Client: A tryptophan stands out in the site on this target, a transglycosylase SLT domain-containing protein from a Deltaproteobacteria bacterium. The target sequence is MDRATSRGYLHYIHRVFYQYNLPPELAHLPLLESCFDTRADSGSARGMWQFTKTTAEDYGLHVGWLSDDRLNWRKATDSAARYLKKLGKMFDNNWELALAGYNGGPGYMAQEIKSQGTRNFWKLKLRKETHEYVPKFLAMLSVARKRYPELYFQGSPRAWATSS

The starting design, a 67-residue minibinder, is DSLISDPMEQLADYFAELEDTGDSAEDIRKKLKKKYKKLAKKLLKEGGDPQELKHFLIFFKAIIEFI

Consultant: That is target W122, which the binder's first and third helices both meet. Every structure and outcome here is computed, and none is a measurement.

Client: Each step swaps binder residues in the incumbent, the best design so far. Which way do S5T, Q51F and F66L shift predicted affinity?

Consultant: Downward. Binder position 5 loses its hydrogen bond to target R158, and position 51 loses one to the target's L124 backbone. L66 keeps the phenylalanine's contacts, so the lost bonds are the likelier cause.

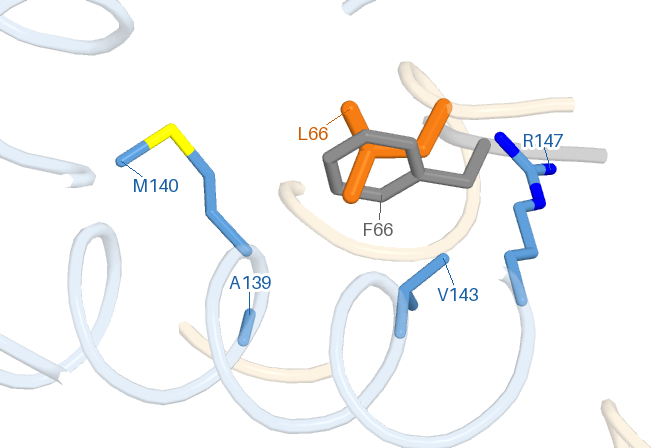
F66L near target M140, V143 and R147, with the old side chain gray, the new one orange and target residues blue. Each close-up shows one of several predicted models, with close polar atoms joined by dashes; the discussion ignores those that don't recur across predictions.

Client: How does a variant with D49A and A62D fare?

Consultant: Worse, by prediction. Both positions keep their target neighbors, K123 and K136 respectively, but D62 forms no salt bridge to repay confining its charge. Binder S5 also loses its bond to R158.

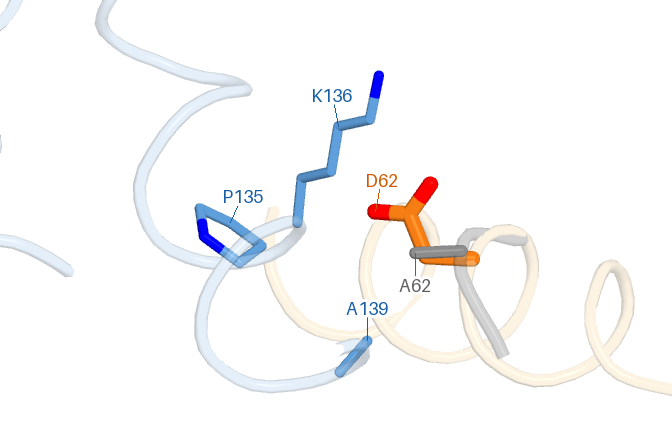
A62D near target P135, K136 and A139.

Client: Is D13F with I63L neutral?

Consultant: No, it is predicted to help, and becomes the incumbent. F13 gives up a salt bridge with target K146 and only grazes G155, while L63 meets A139 as isoleucine does. The contacts don't explain the gain.

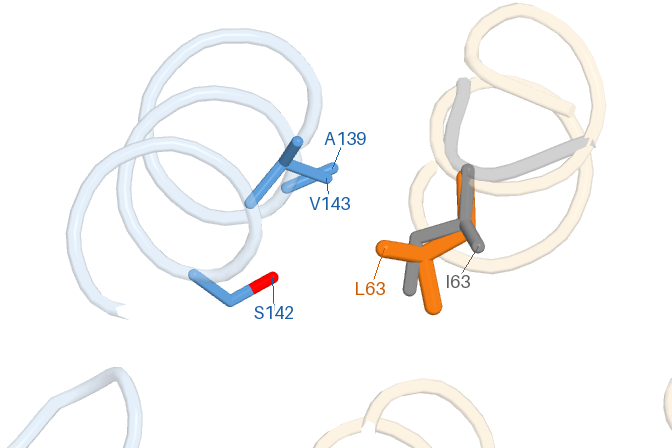
I63L near target A139, S142 and V143.

Client: Would D20N, F59M and F66M bind better or worse?

Consultant: Far worse in the prediction, with no reliable placement. The swaps remove the charge pairing with target K146 and the rings lying against P135, L138, A139, M140 and V143. Flexible methionines may fill that surface poorly.

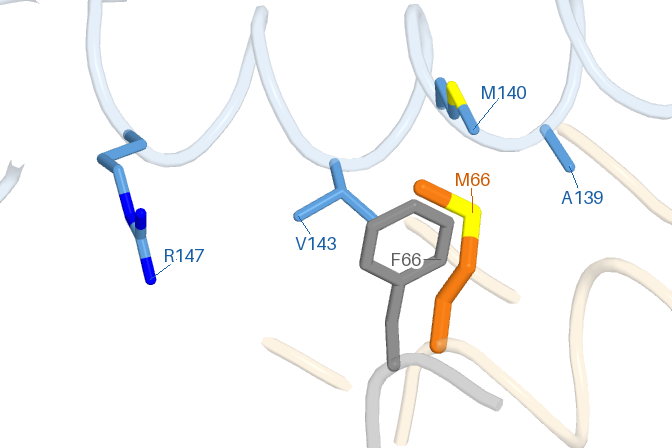
F66M near target M140, V143 and R147.

Client: With I58M and L63I, is binding predicted to drop?

Consultant: Yes, sharply, and the docking becomes uncertain. In the incumbent, I58 rests against target E132 and P135, and L63 against A139. Isoleucine at 63 docks in the starting design, which casts suspicion on methionine without isolating it.

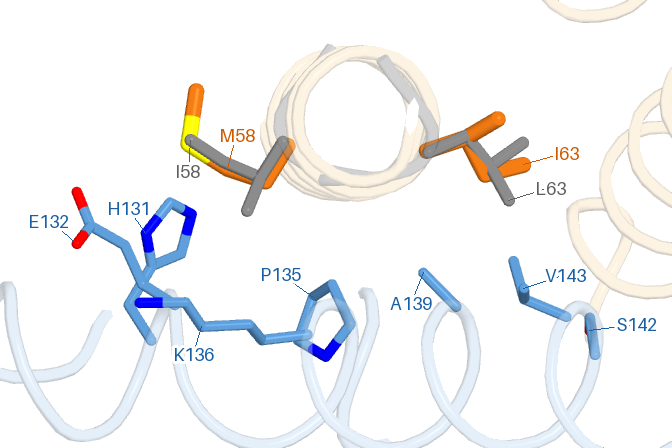
I58M and L63I near target E132, P135 and A139.

Client: Where do M8F and A62Q send affinity?

Consultant: Steeply down, the prediction says, leaving no dependable arrangement. Binder M8 fits among target W122, L138, P157 and R158, and A62 sits against K136. Either spot may lack room for a bulkier group.

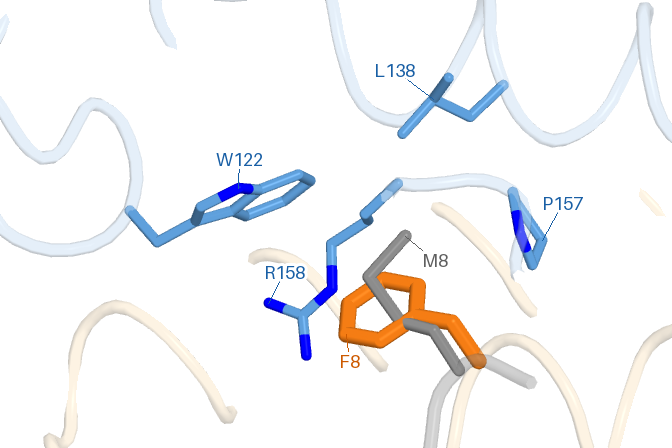
M8F near target W122, L138, P157 and R158.

Client: How do M8Y and Q51D compare with the incumbent?

Consultant: They are predicted to fare far worse, with the complex unresolved. Position 8 again takes a rigid ring, and aspartate cannot donate a hydrogen bond to the target's L124 backbone as glutamine can.

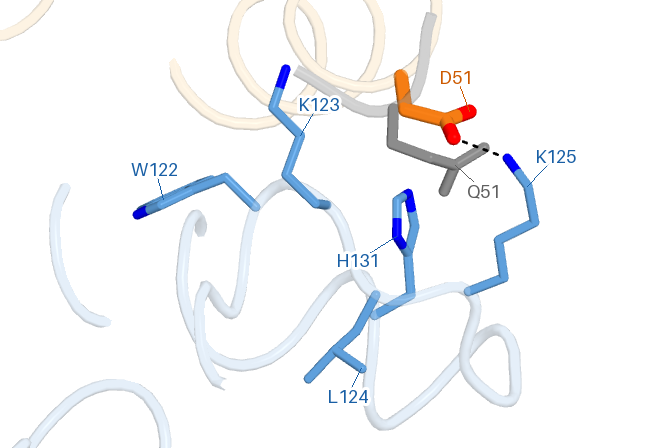
Q51D near target K123, L124 and K125.

Client: Are A16G and I58V neutral?

Consultant: Yes, about neutral as modelled, so the incumbent stays. V58 preserves the contacts with target E132 and P135, suggesting a smaller branched side chain suffices. G16 eases away from K146.

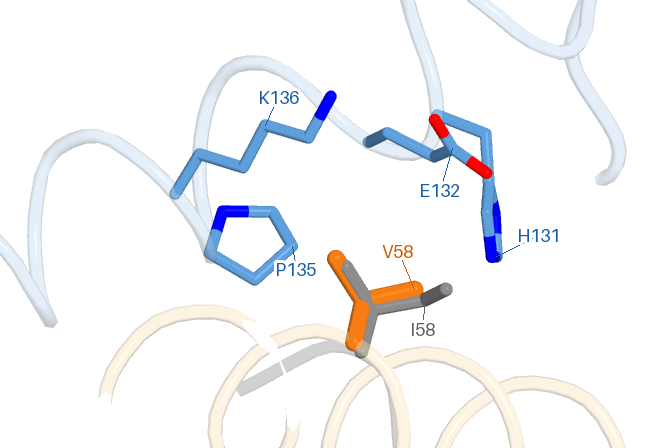
I58V near target E132 and P135.

Client: Better or worse with S2I, E9V and A12I?

Consultant: Much worse, by computation. Binder position 2 leaves target W122, position 9 leaves S156 and P157, and E19 loses its salt bridge with R147. The added hydrophobic groups find little to cover.

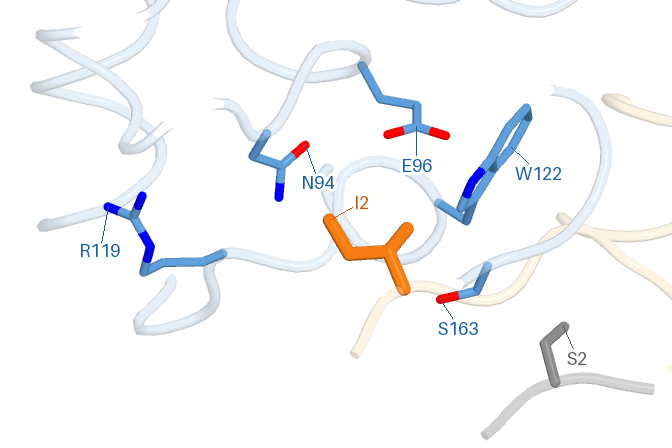
S2I near target E96 and W122, with the old binder laid onto the new pose.

Client: Assume S5Q, A16S and Q51S. Does predicted binding fall?

Consultant: No, it rises, and all three carry forward. S51 hydrogen-bonds to the target's W122 backbone, and binder D49 gains a salt bridge with K123. Q5 touches R158 without the old bond, and S16 only brushes K146. No swap earns the credit alone.

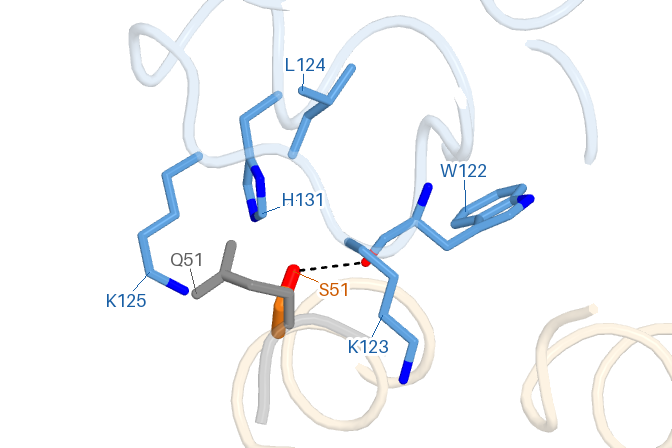
Q51S near target W122, K123 and L124.

Client: Which direction for A12W and S16D?

Consultant: Predicted affinity falls a long way. W12 extends from target P157 to S142 and S156, and D16 forms a salt bridge with K146, yet binder M8 loses L138. Perhaps the tryptophan wedges the first helix out of position.

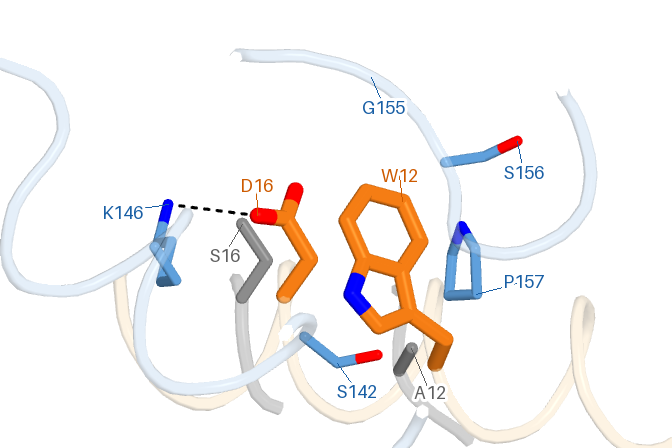
A12W and S16D near target S142, K146 and P157.

Client: How does Q5H with F59L fare?

Consultant: Far worse as computed, with no trustworthy pose. Binder Q5 normally touches target R158, and F59 spans P135, L138, A139 and P157. Leucine may be too small for that span, though histidine could contribute.

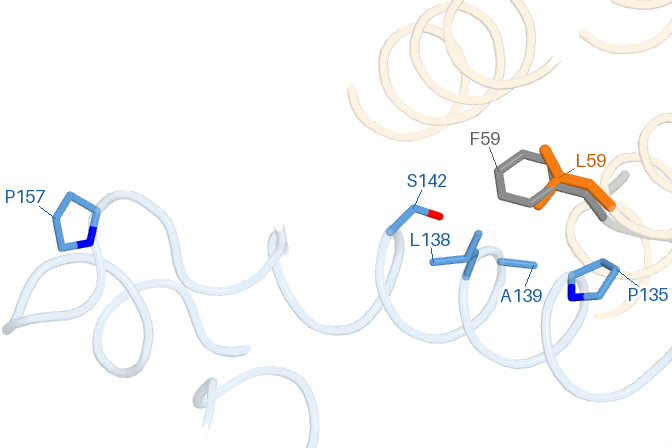
F59L near target P135, L138 and A139.

Client: Is F59Y with L63Y neutral?

Consultant: No, it is predicted to be very detrimental. Y59 keeps most of the ring's contacts, while Y63 presses against target A139 and V143 and hydrogen-bonds to S142. Two adjacent tyrosines may crowd this surface.

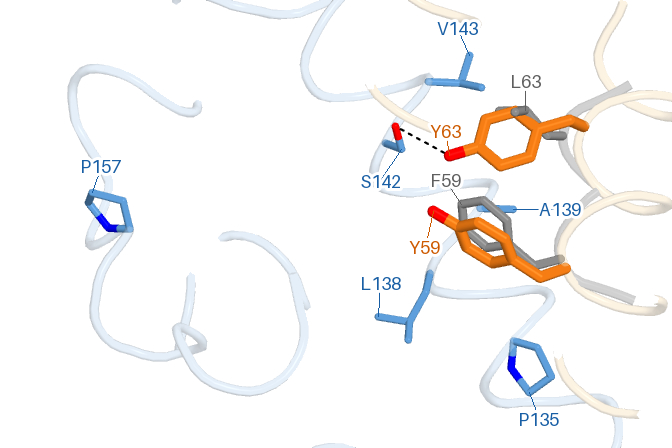
F59Y and L63Y near target A139, S142 and V143.

Client: Would F59V and F66N bind better or worse?

Consultant: The prediction is far worse, without a credible docking. Valine shrinks the ring lying against target L138 and A139, and asparagine puts a polar group where F66 covers L31, M140 and V143. Both probably sacrifice hydrophobic burial.

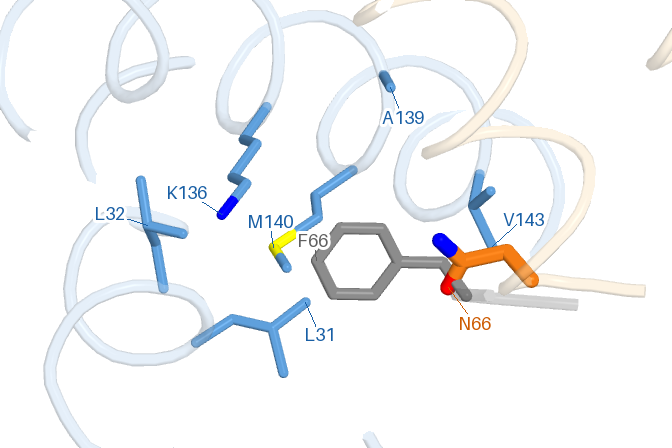
F66N near target L31, M140 and V143.

Client: Do S2T, F15L and H55K lower predicted binding?

Consultant: Yes. T2 still meets target W122, but L15 loses K146 and scarcely reaches V143. K55 trades histidine's bonds to H131 for one to the L124 backbone, and binder D49 and E52 lose their salt bridges with K123.

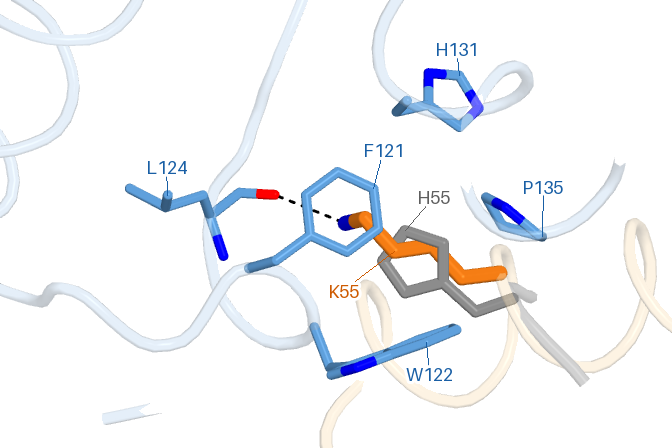
H55K near target W122, L124 and H131.

Client: Which way with D6E, M8W and A62S?

Consultant: Far downward, as modelled. Position 6 stays clear of the target and S62 still meets K136, but W8 keeps only W122, losing L138. Every aromatic tried at 8 accompanies a large drop, suggesting methionine's flexibility matters, though none comes alone.

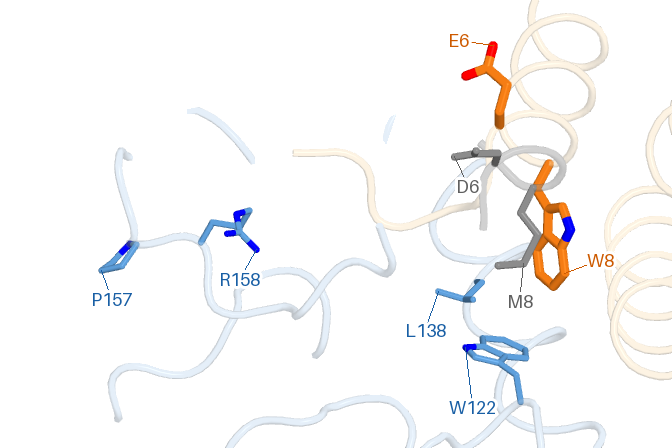
M8W and D6E near target W122, L138 and P157.

Client: How do H55G and F59Y fare?

Consultant: Better, by prediction, making a new incumbent. G55 sheds histidine's bonds to target H131, while Y59 keeps L138 and A139 and hydrogen-bonds to S142. Binder S51 gains a bond to the L124 backbone. Since F59Y loses alongside L63Y, its neighbors seem to matter; glycine may give it room.

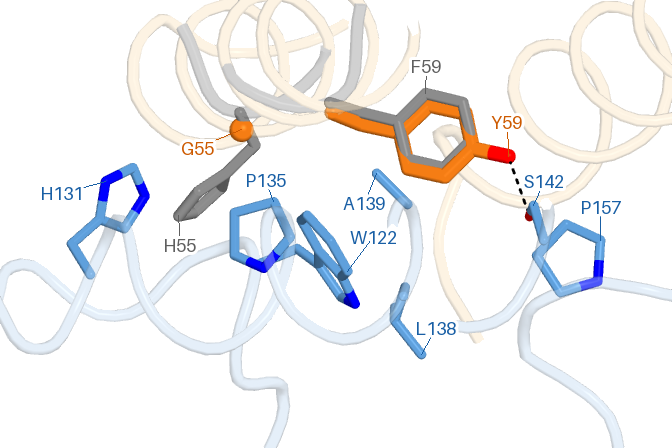
F59Y and H55G near target H131, L138 and S142.

Client: Is E52D with A62G neutral?

Consultant: No, it is predicted to hurt. The shorter D52 keeps the salt bridge with target K123 but loses both the contact and the backbone hydrogen bond with W122. G62 leaves K136, and glycine may also loosen the helix.

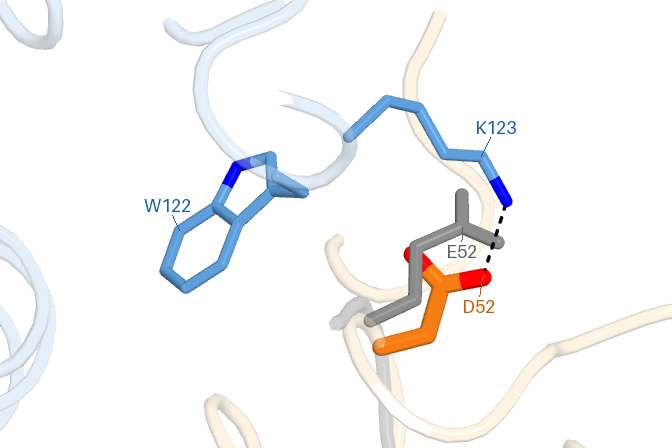
E52D near target W122 and K123.

Client: Which design is best overall?

Consultant: The one carrying S5Q, D13F, A16S, Q51S, H55G, F59Y and I63L. It is predicted to bind far better than the start, with a confidently modelled interface. Its sequence is DSLIQDPMEQLAFYFSELEDTGDSAEDIRKKLKKKYKKLAKKLLKEGGDPSELKGFLIYFKALIEFI

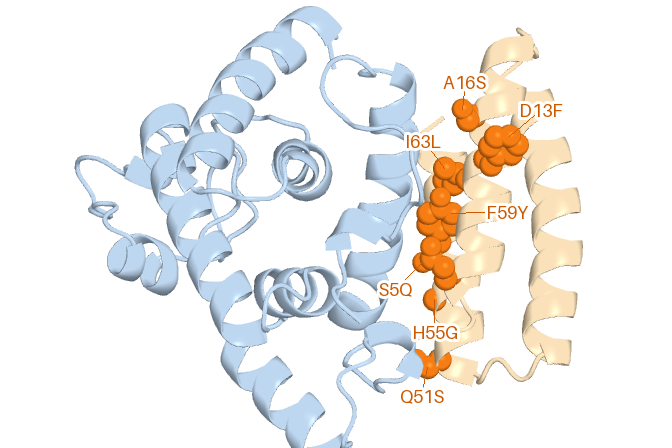
The final complex, with the target pale blue, the binder pale orange and side chains that differ from the start as orange spheres.

Client: So what does this target want?

Consultant: The predictions favor hydrophobic cover from the binder: flexible M8 against target W122 and L138, F15 and F66 against V143, a branched residue at 58 against P135, and an aromatic at 59 over L138 and A139. Tyrosine there reaches S142 when paired with glycine at 55.

Around that core they favor acidic binder residues facing the target's positive charges: D49 and E52 for K123, D20 for K146, and E19 for R147. Binder S51 and Q5 add hydrogen bonds, to the W122 and L124 backbone and to S156 and R158 respectively.

They disfavor rings at 8, bulk at 12, tyrosine at 63, nonaromatic residues at 59 or 66, and replacing A62. Because the swaps come in groups, each preference remains an inference.